Scientist: The target is the bacterial SpoVT-AbrB domain-containing protein, and the binder is a nanobody.

Target sequence: MTSLPSKYMEYFAGTGPKEGSLAVDPGWFQLWAPDEIVGLNESYKVSEYAVGFVGFGSSGGGEMLAFDQLARVFMLPFVGMSPQYARLVAESWDEFVAKIEK

Starting nanobody: QVQLVESGGGLVQAGDSLRLSCAASGLTFSRYAFGWFRQAPGREREFVASILANGRTYYGTDSVKGRFAISRDNAKNTMYLQMNSLKPEDTAVYYCAADVMDRGTSGQIYWGQGTQVTVSS

Structure prediction before any mutation:
Amino acid sequence: MTSLPSKYMEYFAGTGPKEGSLAVDPGWFQLWAPDEIVGLNESYKVSEYAVGFVGFGSSGGGEMLAFDQLARVFMLPFVGMSPQYARLVAESWDEFVAKIEK
Amino acid sequence: QVQLVESGGGLVQAGDSLRLSCAASGLTFSRYAFGWFRQAPGREREFVASILANGRTYYGTDSVKGRFAISRDNAKNTMYLQMNSLKPEDTAVYYCAADVMDRGTSGQIYWGQGTQVTVSS
Repeated sequence: MTSLPSKYMEYFAGTGPKEGSLAVDPGWFQLWAPDEIVGLNESYKVSEYAVGFVGFGSSGGGEMLAFDQLARVFMLPFVGMSPQYARLVAESWDEFVAKIEK
Repeated sequence: QVQLVESGGGLVQAGDSLRLSCAASGLTFSRYAFGWFRQAPGREREFVASILANGRTYYGTDSVKGRFAISRDNAKNTMYLQMNSLKPEDTAVYYCAADVMDRGTSGQIYWGQGTQVTVSS
């Protein structure tokens, strides 16, 4: 399943930053446009390597940002991607946005 | 264009050490994550280790953990895999890989052509 939370779609359609600093690890974020999400998840084989995750962005330093099935935000390495390396970044999209610095 | 070239493979005895190198060009090396994978005949490609731009490392199976060490030298645009206490089970072609994802462009892992490591008993 590759669906995105509706709050992500609303955020991306708005004027908030699509790239910037985070107050927590991984420290930086770059968001993928909703129309790129399916293609990028296919390209990185996210459904194969990280079952239960949908990638939505990057740290710029080698970690993917992803939603789990409960719409919590995790980071995972692109190279060697596996659920065992997933680290929690935020409990929800709204909490992720609250960690954006500016 | 990104190029990844592995070297340092060869035939060794069980218990020996080898250091593999991956020389990268066509990218700003310090910005990207790199890793090693291996593939033995008749098996699927297996993750060995990775190292991120910030130096964070990940290791695949328990069997390589503690025996192999990944590192990088940004000044030389080179990633290394130090392999100690080699076993016949480590026999494989070792591939270096790079994630060159940049700001939402096409996501892609780039691969080298591989270097053979053969460990005899």

Each structure here is modelled, and each verdict of stronger or weaker rests on a computed score for the interface, not on a measurement.

Counting residues sequentially along each chain, the first trial is D99K+M101W+Q108V, all in the binder's CDR3. It swaps an acid for a base, enlarges one side chain and makes another greasier. What happens?

Colleague: The triple is expected to be a weaker binder, so the starting design remains the current lead. In the lead, D99 hydrogen-bonds to the target's Y44 and rests on its F78, while M101 nestles against W32, L40 and Y44. K99 keeps contact with Y44 and F78 but loses the hydrogen bond, and W101 makes only glancing contacts around the target's glycines. V108 touches nothing steadily. Losing M101's greasy contacts may matter, but the three substitutions can't be separated.

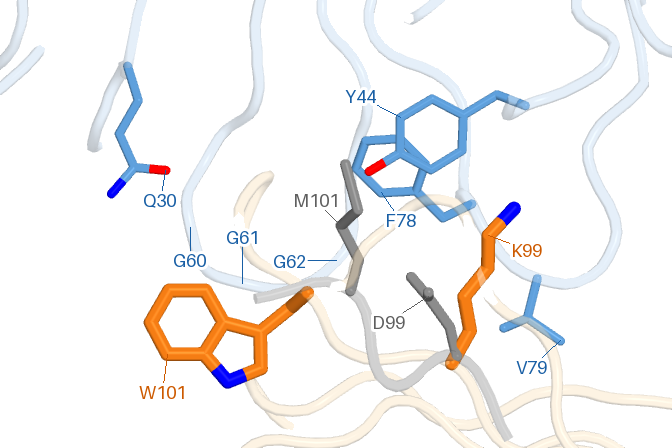
Close-up of D99K and M101W, with the old side chains gray, the new ones orange and target residues including Y44, G61, F78 and V79 blue. Each close-up shows one of several predicted models, with close polar atoms joined by dashes; the text counts only contacts that most of the models share.

Scientist: Next is A33Y+I109F, still on the starting design. One puts a large aromatic in CDR1; the other exchanges one greasy residue for another in CDR3.

Colleague: Predicted affinity falls, and the lead stands. Locally the trial looks generous: A33 only grazes the target's G61 and G62, whereas Y33 covers both plus F78 and V79, and F109 adds V79 to the Y44 contact I109 already had. Elsewhere, though, M101 comes away from W32 and Y44, and D99 from F78. Perhaps the added bulk costs more in CDR3 than it earns in CDR1.

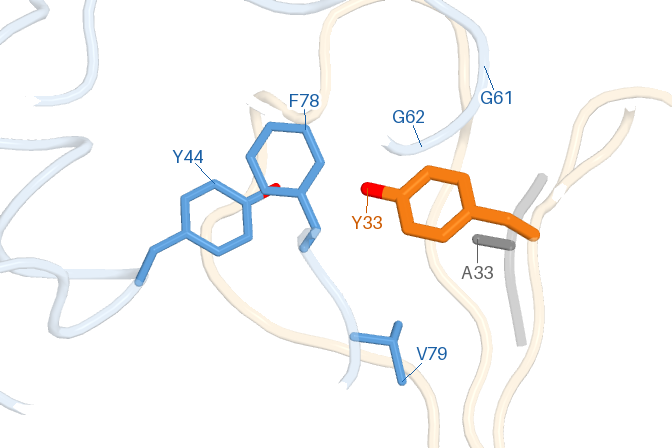
Close-up of A33Y beside target residues Y44, G61, G62, F78 and V79.

Scientist: Now three CDR2 substitutions, N54Y+R56K+Y59E. Does this stretch care about size and charge?

Colleague: Computed binding stays about level, so none of the three is carried forward. Y54 gains packing on the target's G61 and a hydrogen bond to E63, which N54 merely brushes. K56 keeps R56's salt bridge with E63 but not the one with D25. E59 still offers its backbone hydrogen bond to Y85, as Y59 does. Gains and losses may roughly cancel.

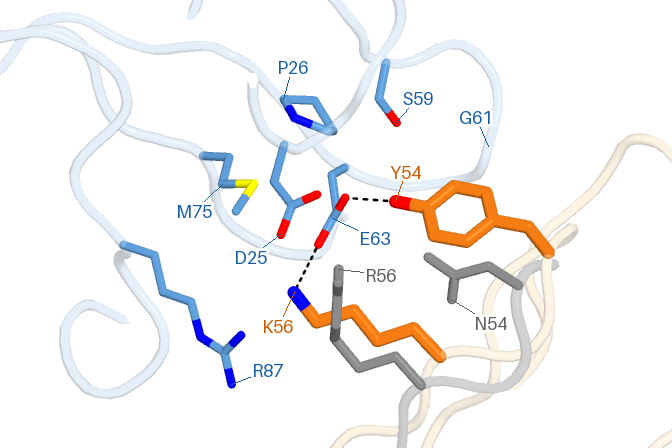
Close-up of N54Y and R56K near target residues D25, G61, E63 and R87.

Scientist: Staying in CDR2, Y58R+Y59K replaces two neighboring tyrosines with positively charged residues.

Colleague: This pair ranks far lower by prediction, and the lead is unchanged. Y58 normally lies against the target's P77 and Y85, and Y59 gives Y85 a backbone hydrogen bond. With both replaced, the model finds no bound arrangement it can trust, so new contacts can't be read. A charged side chain is probably a poor stand-in for an aromatic one beside P77 and Y85, though the pair doesn't show which substitution does the harm.

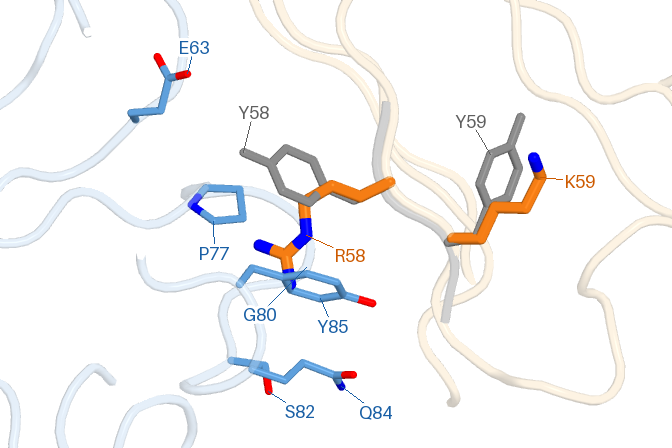
Close-up of Y58R and Y59K near target residues E63, P77 and Y85.

Scientist: A33S is a single substitution in CDR1, adding just a small hydroxyl group. What does it do?

Colleague: It is expected to enhance affinity by a large margin, and S33 joins the current lead. The residue itself still only skims the target, at G61, G62 and now V79. The bigger changes are nearby: N54 packs on G61 and pairs with it backbone to backbone, and L52 reaches P77. Meanwhile M101 leaves W32 and Y44, and R103 gives up its salt bridge with E19. The direct contacts of S33 don't explain so large a gain.

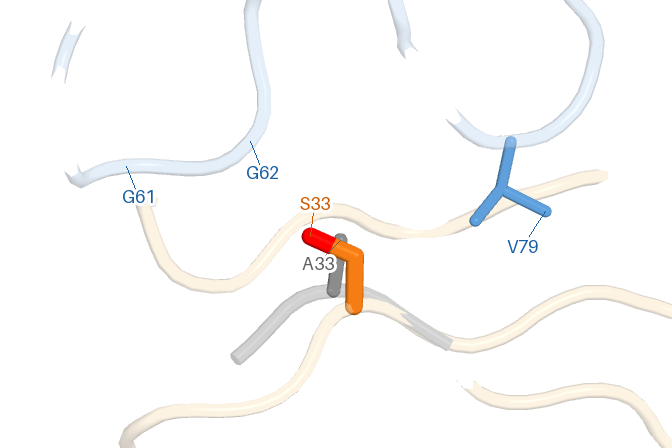
Close-up of A33S beside target residues G61, G62 and V79.

Scientist: On top of S33 comes T28I+R56K+M101Q, touching all three CDRs.

Colleague: The combination ranks higher in the predictions, and all three substitutions are carried forward. Position 28 has no steady contact with the target before or after. K56 preserves the salt bridges R56 makes with D25 and E63, despite the like charge of R87 nearby. M101, which now sits on G60, G62 and F78, gives way to Q101 on S58 and F78. The contacts don't single out a cause, so the credit stays shared.

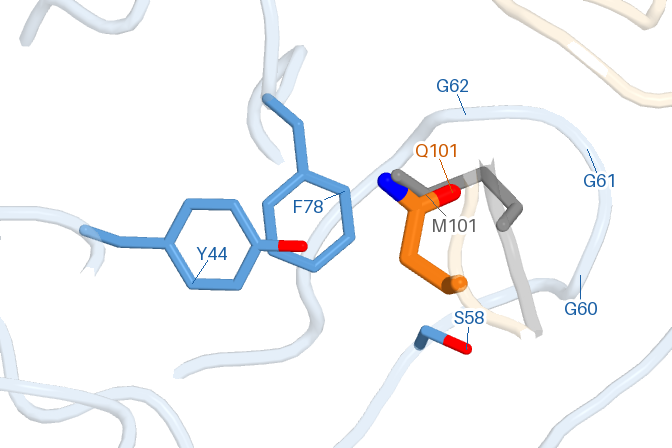
Close-up of M101Q near target residues Y44, S58, G60, G61, G62 and F78.

Scientist: Then D99N+G107E+I109P, all in CDR3. D99N removes a charge but keeps much the same shape.

Colleague: It's predicted to be a weaker binder, and the lead holds. D99 hydrogen-bonds to the target's Y44 and packs against it; N99 only grazes Y44 and V79. G107 loses its backbone hydrogen bond to Y44 when it becomes E107, while position 109 has no steady contact either way. The loosened hold on Y44 plausibly contributes, whichever substitution drives it.

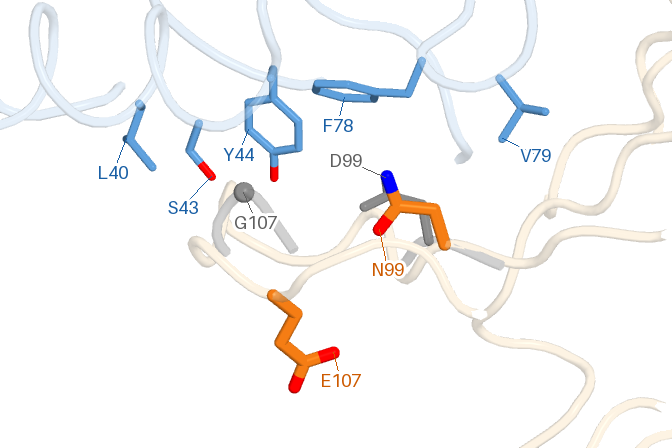
Close-up of D99N and G107E near target residues L40, S43, Y44, F78 and V79.

Scientist: What about S33Y+Y58V+I109F? It enlarges a CDR1 residue, trims a CDR2 tyrosine and adds an aromatic in CDR3.

Colleague: Computed binding goes down sharply, and nothing is adopted. The model no longer settles on a credible complex. Before the change, S33 skims G61, G62 and V79, Y58 covers P77 and Y85, and I109 has no steady contact. Valine is smaller than tyrosine and has no ring, so it may cover P77 and Y85 poorly, but the blame can't be divided among the three.

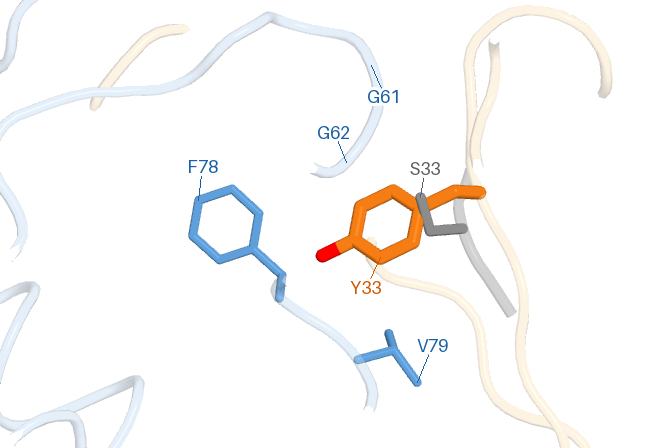
Close-up of S33Y beside target residues G61, G62, F78 and V79.

Scientist: A53L+K56Y+Y58L makes CDR2 greasier and takes away a positive charge.

Colleague: That ranks far lower in the predictions, leaving the lead as it is. L58 still packs on P77 and Y85, and L53 still packs on G61 but loses A53's backbone pairing with it. Y56 has no steady contact where K56 held D25 and E63. N54 also drops its hydrogen bonds to G61. R103 regains its salt bridge with E19, evidently without rescuing the score. A neutral tyrosine can't replace lysine's charge beside two acids, which is one likely part of the loss.

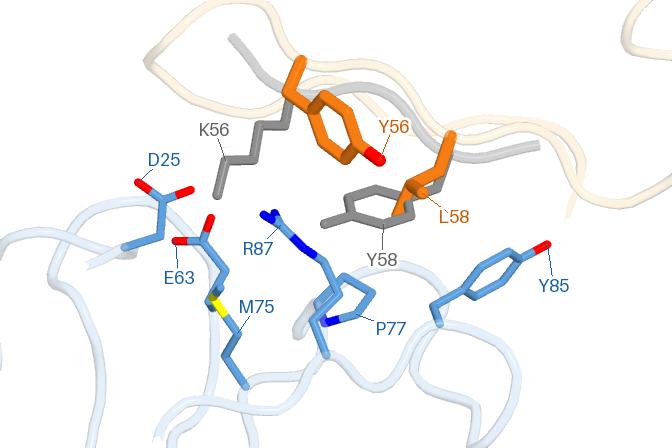
Close-up of K56Y and Y58L near target residues D25, E63, P77, Y85 and R87.

Scientist: Back in CDR3, S106T+G107V adds a little bulk at two adjacent positions.

Colleague: Predicted affinity drops, so S106 and G107 stay. S106 lightly touches the target's L40 and Y44, and T106 touches nothing steadily. V107 packs on S43 and Y44, but the backbone hydrogen bond from G107 to Y44 is gone, as it is with G107E. A side chain at 107 may get in the way of that bond, although each trial there includes other substitutions.

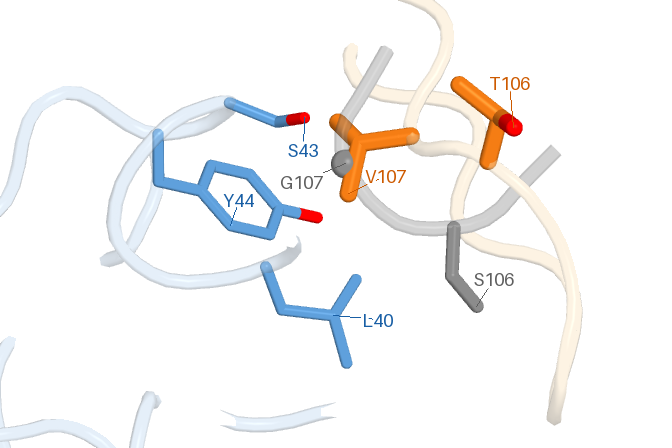
Close-up of S106T and G107V beside target residues L40, S43 and Y44.

Scientist: S33T+F34L+K56G is next: two modest CDR1 changes and the complete loss of a CDR2 side chain.

Colleague: It's expected to be a much weaker binder, and the lead survives. Again the model offers no dependable complex. S33 and F34 have only light contacts to lose, whereas K56 holds salt bridges to D25 and E63. Glycine has no side chain with which to make them, so K56G is a reasonable suspect, but not a proven one.

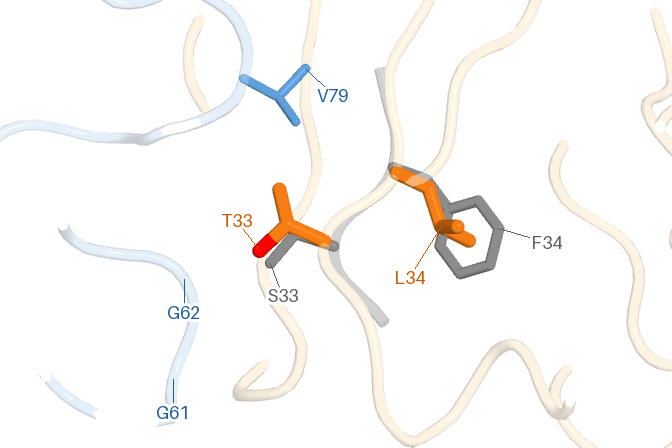
Close-up of S33T and F34L beside target residues G61, G62 and V79.

Scientist: S106H goes in alone, giving CDR3 a larger, polar ring.

Colleague: Predicted binding hardly moves, and S106 is retained. H106 still brushes L40 but no longer Y44, while D99 picks up packing on F78. In this setting the histidine finds no firm partner on the target, which fits the flat result.

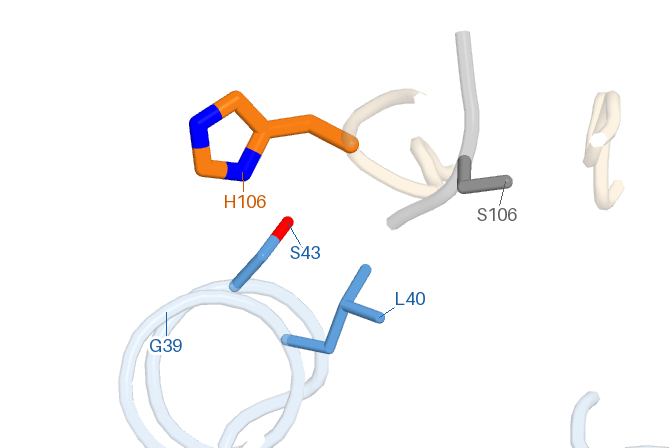
Close-up of S106H beside target residues G39, L40 and S43.

Scientist: L52V+Y58N shrinks two CDR2 side chains. How much does their size matter?

Colleague: The pair falls far down the predicted ranking, so L52 and Y58 stay. L52 packs on the target's G62, E63 and P77, and Y58 on P77 and Y85. With both trimmed, no convincing bound pose emerges. Both side chains meet at P77, so losing cover there may be the problem, with the two effects unresolved.

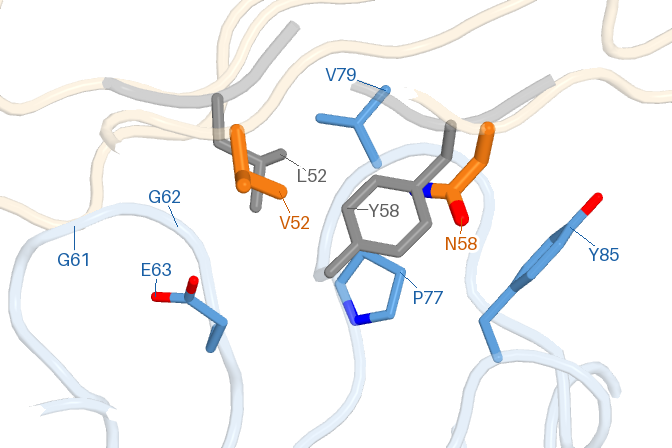
Close-up of L52V and Y58N near target residues G61, G62, E63, P77, V79 and Y85.

Scientist: F34L is tested by itself in CDR1, exchanging an aromatic for a smaller greasy residue.

Colleague: This one is expected to reduce affinity, and F34 remains. Both residues make the same slight contact with the target's V79, so the interface doesn't explain the drop.

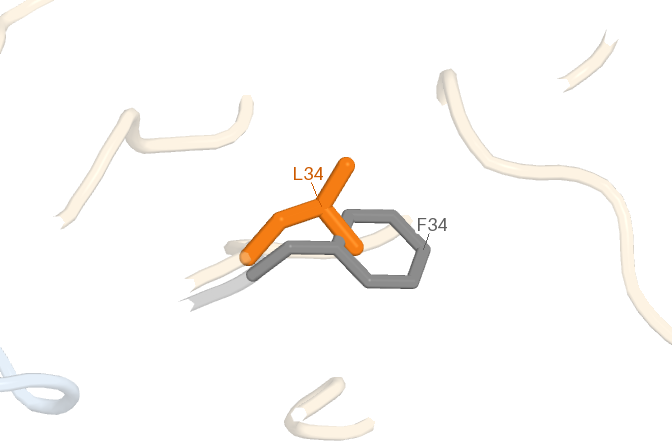
Close-up of F34L, with no target residue near enough to be drawn.

Scientist: N54G, also alone, strips a CDR2 residue of its side chain.

Colleague: Predicted affinity falls steeply, and N54 stays in the lead. N54 packs on the target's G61, pairs with it backbone to backbone, and uses its side chain to hydrogen-bond to G61's backbone and to E63. G54 merely grazes G61. Without a side chain, glycine can't make those last two bonds, a likely reason for the loss. Because this is a single substitution, the effect belongs to position 54.

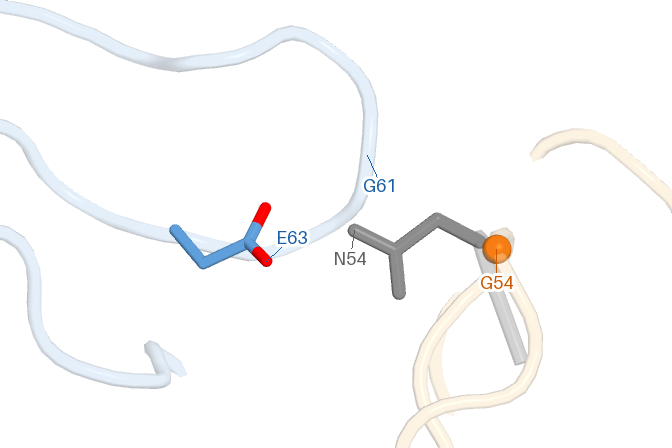
Close-up of N54G beside target residues G61 and E63.

Scientist: T105G+S106H brings the histidine back, now with a glycine before it.

Colleague: The pair is expected to enhance affinity, and both substitutions enter the current lead. H106 now packs on the target's W32, E36 and L40 and hydrogen-bonds to E36, while G105 adds a backbone hydrogen bond to W32. Q101 gains a hydrogen bond to S58, R103 a backbone one to Q30, and D99 packs on F78. Since S106H alone changes little, glycine's flexibility may help the loop settle, but T105G is never tested alone.

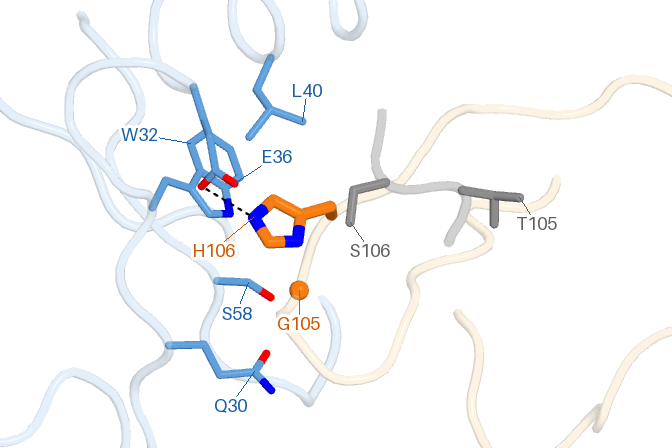
Close-up of T105G and S106H near target residues Q30, W32, E36, L40 and S58.

Scientist: K56N+H106G removes a charge from CDR2 and a ring from CDR3.

Colleague: Computed binding drops a long way, and the lead is untouched. N56 keeps a hydrogen bond to E63 but none of K56's salt bridges with D25 and E63. G106 only skims L40 and Y44, having lost the histidine's hold on W32 and E36. Q101 shifts from S58 and F78 to G61 and G62. Losing both charge and ring probably hurts, in unknown proportions.

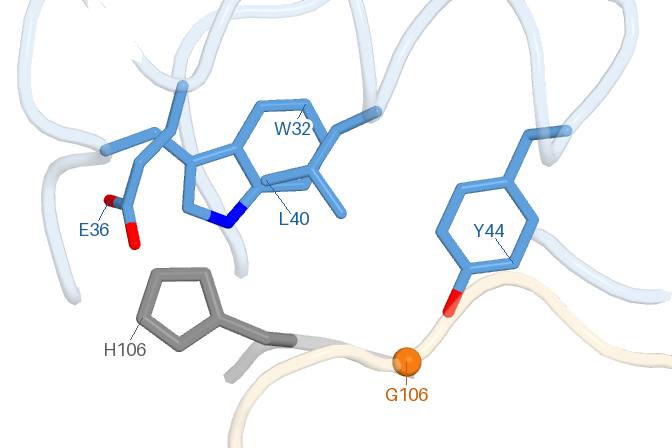
Close-up of H106G near target residues W32, E36, L40 and Y44.

Scientist: N54S+Y58M+Y59S changes three CDR2 positions together.

Colleague: It ranks lower by prediction, and all three originals stay. M58 keeps its packing on P77 and Y85, and S59 its backbone hydrogen bond to Y85. S54, however, has no steady contact, and K56 loses both salt bridges. The shorter serine may not replace asparagine's contacts, which would agree with N54G, but this trial doesn't isolate it.

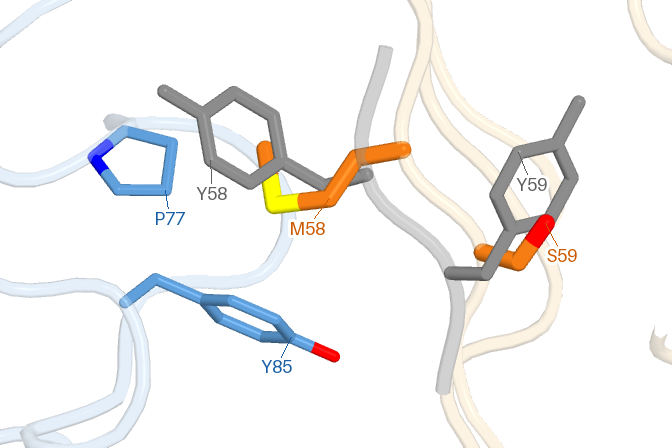
Close-up of Y58M and Y59S beside target residues P77 and Y85.

Scientist: Q101M returns one CDR3 residue to its starting identity. Does the glutamine matter in this context?

Colleague: Apparently so: the reversal is expected to be a weaker binder, and Q101 stays. Q101 hydrogen-bonds to the target's Y44 and S58 and packs on F78; M101 only brushes Y44. Backbone bonds from R103 to Q30 and G105 to W32 also vanish, as does H106's packing on W32. Methionine's side chain can't readily replace glutamine's hydrogen bonds, a plausible reason for the decline.

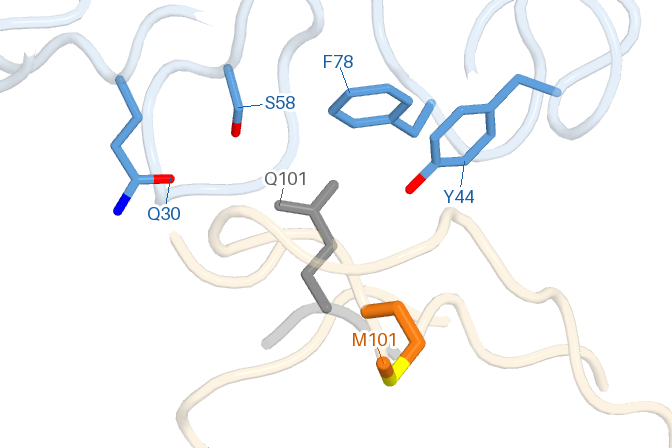
Close-up of Q101M near target residues Q30, Y44, S58 and F78.

Scientist: Which design finishes on top?

Colleague: The one carrying T28I+A33S+R56K+M101Q+T105G+S106H. It is predicted to bind far more strongly than the starting design.

Final nanobody: QVQLVESGGGLVQAGDSLRLSCAASGLIFSRYSFGWFRQAPGREREFVASILANGKTYYGTDSVKGRFAISRDNAKNTMYLQMNSLKPEDTAVYYCAADVQDRGGHGQIYWGQGTQVTVSS

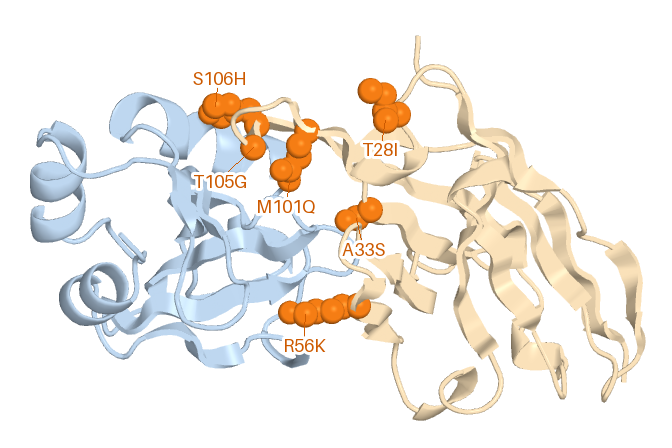
The whole final complex, with the target pale blue, the binder pale orange and the side chains that differ from the start as orange spheres.

Scientist: So what does this target want from a binder?

Colleague: The predictions favor a CDR2 that grips the target's G61 and its acids. Position 54 wants asparagine: glycine alone is costly. Position 56 favors a positive charge facing D25 and E63; tyrosine, glycine and asparagine all appear in much weaker combinations. L52 and Y58 supply greasy and aromatic cover around P77 and Y85, and every replacement tried at 58 sits in a losing group, even those that keep the packing.

In CDR3, the predictions favor an acid at 99 for Y44, a polar glutamine at 101 for Y44 and S58, and glycine at 107, where the backbone does the bonding. Histidine at 106 reaches W32, E36 and L40 when glycine precedes it. In CDR1, serine at 33 beats alanine, while tyrosine and threonine appear only in losing groups; phenylalanine is preferred at 34, for reasons the contacts don't show.

What to avoid, then, is bulk at 33, lost charge at 56, a missing side chain at 54, and side chains at 107. The evidence at 56, 58, 99 and 107 comes from combined substitutions, so those lessons are more tentative than the ones at 33, 34, 54 and 101, where single substitutions speak directly.